# Reshaping a minibinder against a SET domain methyltransferase

Our target was a SET domain-containing protein-lysine N-methyltransferase, possibly a single domain of it, from a Candidatus Aenigmatarchaeota archaeon. The site consisted mostly of loops, mixing acidic side chains with hydrophobic ones.

The target sequence: MIFAKLKVRNAAGNQKGVFAAENIENGKKMLDFPGKIVPEEKSNPLDLQISKNTVIRASSKNQIDNFLNHSCDPTACVKKKGEVFYLISIKNIKKGDEITFDYDTTDYDNKEFEFSCSCKSLKCRKMIRGFKYLDARQKKKLSRYLIPYLKRIFENQKK

The 84-residue starting minibinder: DDDAESARQARAALEATVRRHPDLPPDARLEARIPIPLLDQTYILSMRPKDYDPATGETILRLSSPGGGPPRRGLARFLRRALR

All structures here were predicted, and every binding outcome was computed from them rather than measured. Each step made substitutions in the template, the best design up to that point, and was compared with it.

## 1. L63H + L79K

With L63H + L79K, predicted affinity fell. Both binder leucines had rested on target Phe113, and Leu63, in the third strand, also met target Phe115. The variant could not be placed reliably. Polar side chains probably suited this aromatic patch poorly, though either substitution could have been responsible.

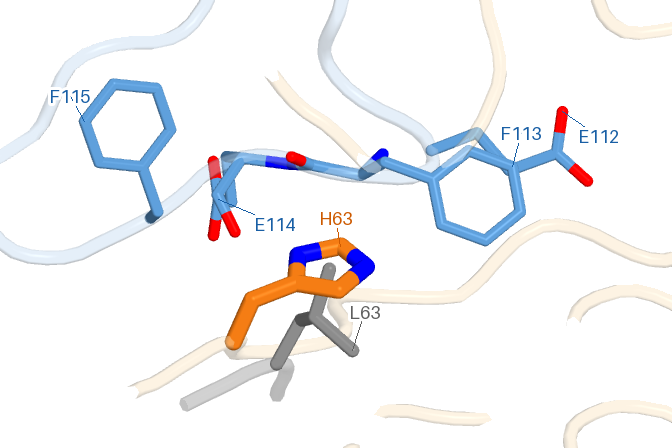
L63H is shown with the old side chain gray, the new one orange, and target residues, including Phe113 and Phe115, blue. Dashes in these pictures mark polar contacts in a single prediction; the text counts only contacts that most of the models share.

## 2. G74T

G74T sent computed binding down. Binder Gly74, just before the second helix, had shared a backbone hydrogen bond with target Pro45. No dependable complex emerged with threonine, whose branched side chain may have crowded the loop or restricted its shape.

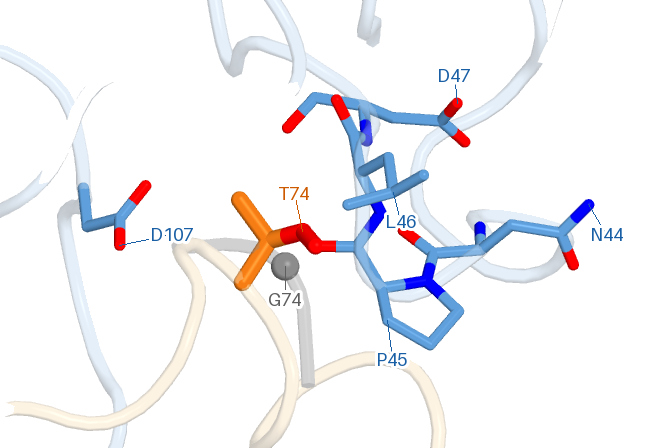
G74T appears beside target Asn44, Pro45 and Leu46.

## 3. R72L + F78M

Predicted affinity was lower for R72L + F78M. Binder loop residue Arg72 had hydrogen-bonded to the backbone of target Asn66 and leaned on Phe67, while the binder's helical Phe78 covered target Asn44 and Pro45. The variant's placement was uncertain; losing either the hydrogen-bond donor or the ring might have mattered.

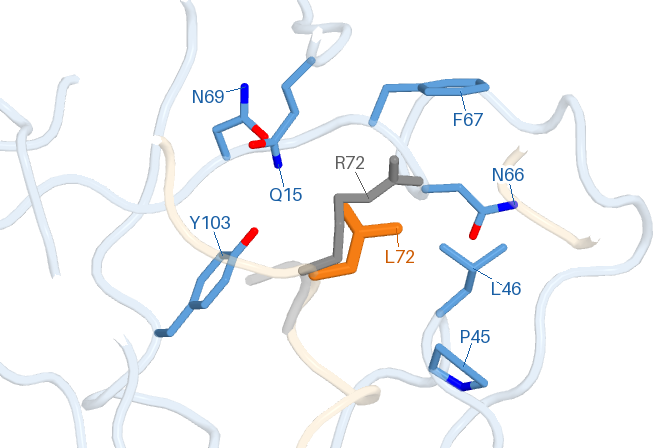
R72L is drawn with target Asn66 and Phe67.

## 4. R77S + L79T

R77S + L79T was expected to reduce affinity. From the second helix, binder Arg77 had formed a salt bridge with target Asp107 and hydrogen bonds with Ser43 and the Asp47 backbone. Serine probably lacked that reach, and threonine offered target Phe113 less hydrophobic surface, but no reliable arrangement was available to check.

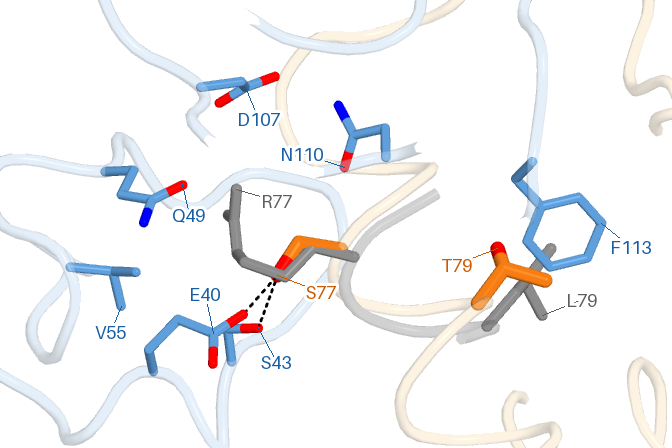
R77S + L79T is shown with target Ser43, Asp107 and Phe113.

## 5. D3N

Predicted affinity rose with D3N, which entered the template. Neither side chain at this first-helix position touched the target steadily. Elsewhere, binder Arg72 gained packing on target Gln15 and Leu46, and a backbone hydrogen bond from binder Arg73 to target Leu46 appeared as Gly74's bond to target Pro45 vanished. The contacts offered no direct explanation.

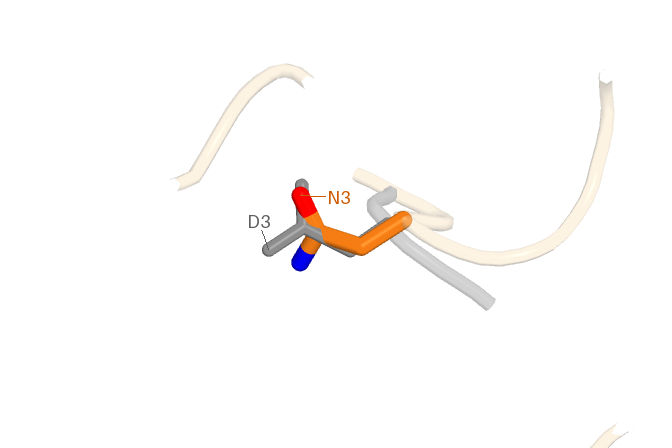
D3N is shown with no target residue near enough to draw.

## 6. L38F + L61G

Computed binding went up sharply with L38F + L61G, and both were carried forward. Binder Phe38 kept leucine's contacts with target Asn44 and Pro45, added Leu46 and Lys61, and hydrogen-bonded to that lysine through its backbone. In another loop, binder Gly61 gave up packing on target Phe113 but retained backbone bonds to Glu112 and Glu114. The broader ring plausibly helped, although neither substitution was tested alone.

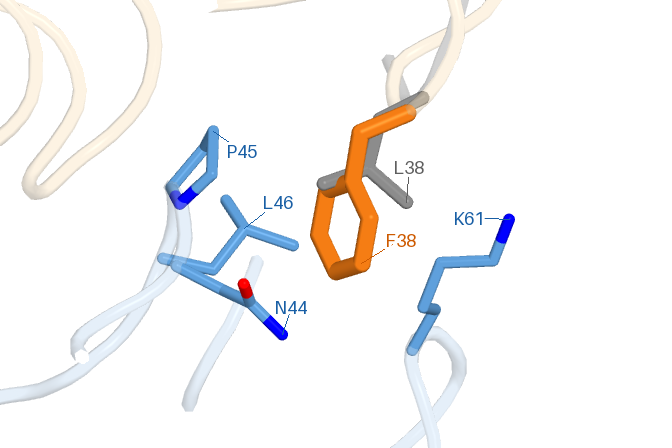
L38F appears with target Asn44, Pro45, Leu46 and Lys61.

## 7. F38I + G69A

After F38I + G69A, predicted affinity was far lower. Binder Ile38 reached only target Asn44 and Pro45, as the preceding leucine had, while Ala69 in a binder loop picked up target Gln15. This fitted a preference for a ring at position 38, though losing glycine's flexibility may also have contributed.

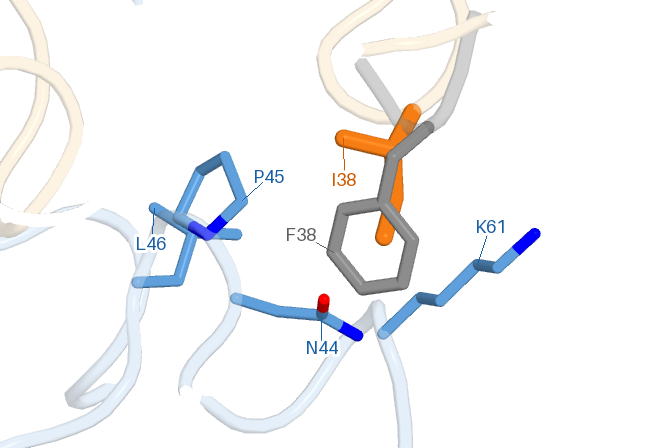
F38I is drawn beside target Asn44, Pro45, Leu46 and Lys61.

## 8. I60R

I60R lowered predicted affinity. Binder loop residue Ile60 had lain against target Glu114, whereas arginine merely grazed target Lys111 and formed no salt bridge. Neighbouring binder Thr59 also lost target Glu112. Compact packing apparently served this spot better than a long, charged side chain.

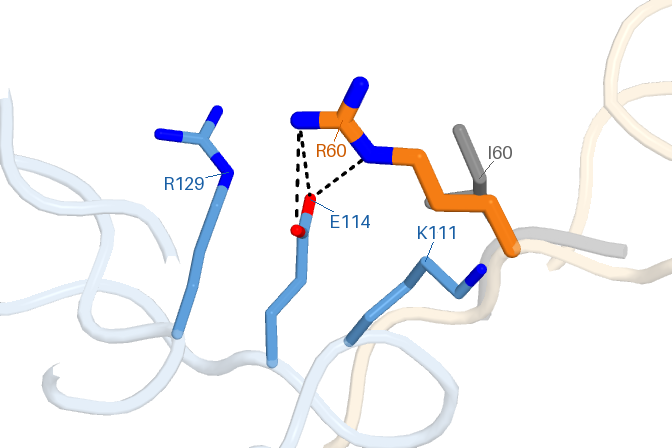
I60R is shown with target Lys111, Glu114 and Arg129.

## 9. L79R

With L79R, computed binding went down steeply. Binder Leu79 had packed against target Phe113, and the arginine variant found no convincing placement. This lone substitution suggested that the position needed a hydrophobic side chain, consistent with the earlier pairs containing lysine and threonine.

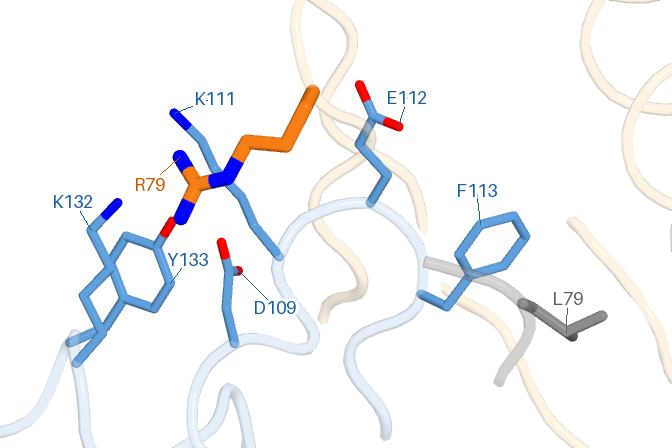
L79R is overlaid on the template's pose, near target Glu112 and Phe113.

## 10. L79K + R84K

L79K + R84K was expected to reduce affinity greatly. Binder Lys79 only brushed target Glu112 and Phe113, and terminal Lys84 lost arginine's salt bridge to target Glu40. The binder shifted, its Phe38 leaving target Asn44 and Pro45. Charge at position 79 again looked unfavorable, although the effects were inseparable.

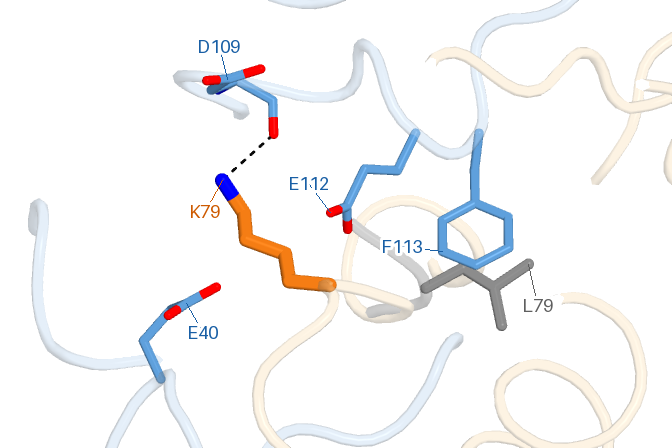
L79K appears with target Glu40, Glu112 and Phe113.

## 11. L39I + R73Y

Predicted affinity fell sharply for L39I + R73Y. Binder Leu39 had touched target Pro45 and Leu46. From another loop, binder Arg73 had paired with target Asp65, hydrogen-bonded to the Leu46 and Asp65 backbones, and lain against Leu48, Phe101 and Tyr103. Tyrosine was unlikely to replace that network, but the variant's geometry was unresolved and isoleucine's share unknown.

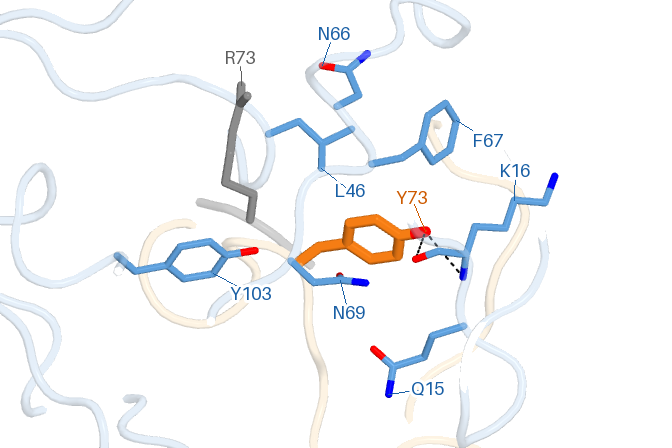
R73Y is drawn among target Leu46, Asn66, Phe67 and Tyr103.

## 12. R11E

R11E left predicted affinity much lower. Binder Arg11, in the first helix, had formed a salt bridge with target Glu112. Reversing its charge presumably turned attraction into repulsion, and the binder had no well-defined position afterward.

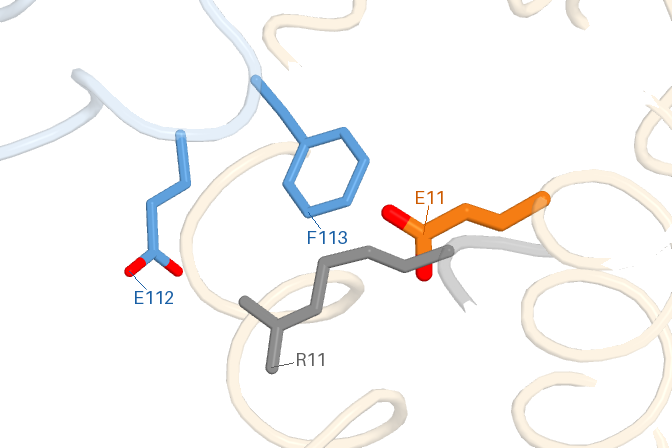
R11E is shown beside target Glu112 and Phe113.

## 13. R77D

Computed binding dropped a long way with R77D. In this template, binder Arg77 had paired with target Glu40, hydrogen-bonded to Ser43 and the Asn44 backbone, and touched Gln49 and Asp107. No trustworthy complex resulted, probably because aspartate was too short and brought negative charge among acidic neighbours.

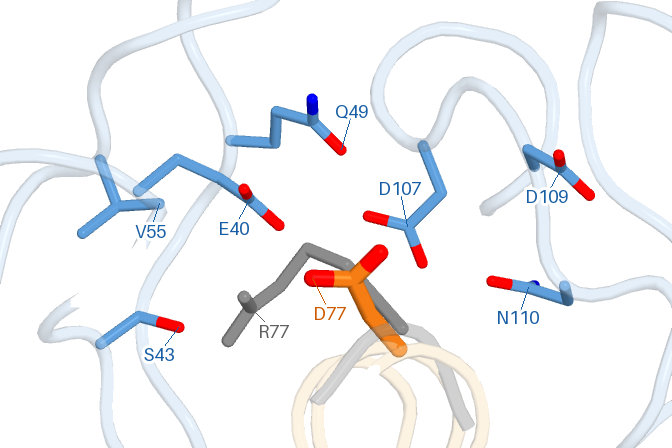
R77D is overlaid on the template's pose, with target Glu40, Ser43 and Asp107.

## 14. R11K

Predicted affinity fell with R11K. Binder Lys11 kept the positive charge but settled against target Phe113, leaving the salt bridge to Glu112. Charge alone seemed insufficient here; arginine's longer reach and forked end may have mattered too.

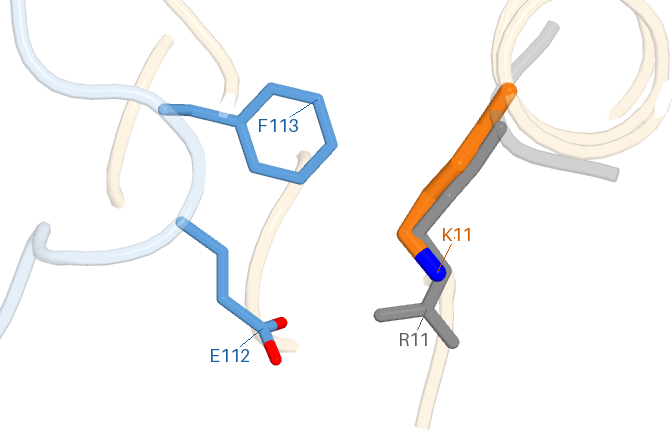
R11K appears next to target Glu112 and Phe113.

## 15. D2E + L24A

D2E + L24A was expected to enhance affinity, and the pair joined the template. In the first helix, binder Glu2 formed a salt bridge with target Lys61, where the shorter aspartate had no steady contact. Binder loop position 24 lacked steady contacts before and after. Elsewhere, binder Leu63 gained a backbone bond to target Ser116, while binder Arg11 lost its bridge to target Glu112. Glutamate's extra reach was a plausible cause, but was never isolated.

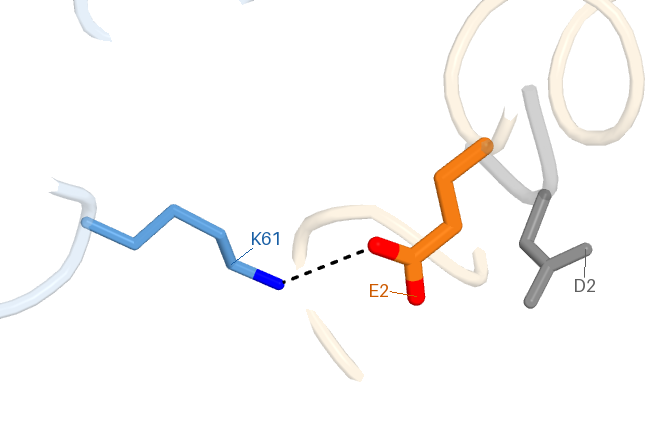
D2E is shown with target Lys61, the old binder overlaid on the new pose.

## 16. R62Y + R80K

With R62Y + R80K, predicted affinity was far lower. On the third strand, binder Tyr62 still touched target Glu114 and Met127 but lost the salt bridge to that glutamate. In the second helix, binder Lys80 still touched target Glu112 and Phe113, but lost the Glu40 salt bridge and the hydrogen bond to the Asp109 backbone. Packing apparently could not compensate for the missing polar interactions.

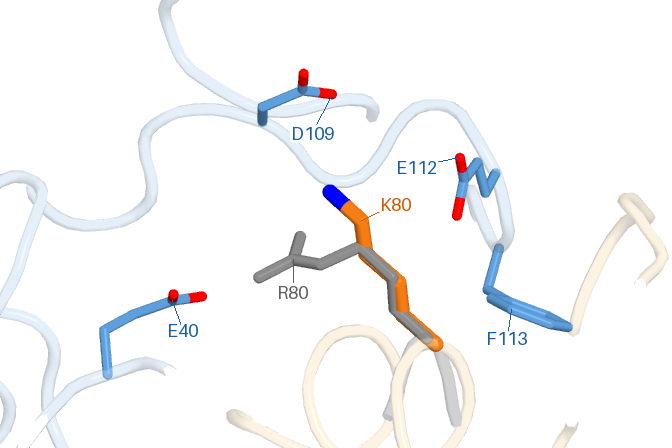
R80K is drawn with target Glu40, Asp109, Glu112 and Phe113.

## What the predictions favored

The best design came from step 15 and carried D2E + D3N + L24A + L38F + L61G, with predicted affinity far higher than at the start.

Its sequence: DENAESARQARAALEATVRRHPDAPPDARLEARIPIPFLDQTYILSMRPKDYDPATGETIGRLSSPGGGPPRRGLARFLRRALR

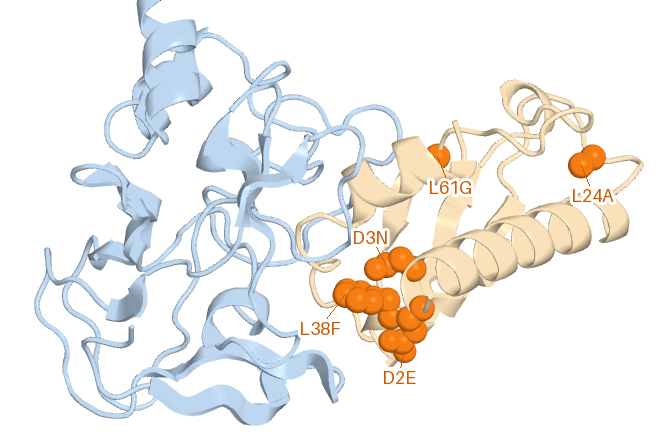
The whole final complex is shown with the target pale blue, the binder pale orange, and side chains that differ from the start as orange spheres.

The predictions favored hydrophobic cover in two places. Binder Leu63 and Leu79 lay on the target's patch around Phe113, with the clearest evidence for Leu79. Binder Phe38, Leu39 and Phe78 surrounded target Pro45, and the aromatic ring at 38 did best, in company with binder Gly61.

Around these patches, the predictions favored keeping binder arginines 62, 72, 73, 77 and 80, which reached the target's acidic side chains or its backbone, although only Arg77 was tested alone. At binder position 11, arginine was preferred to lysine or glutamate, even though its salt bridge was absent from the final model. Compact Ile60 and flexible Gly74 were also worth keeping, as were the binder's new Glu2 and Asn3.

The choices to avoid, by these predictions, were charged or polar residues at binder position 79, acids at 11 or 77, and arginine replacements that preserved packing while giving up salt bridges and hydrogen bonds.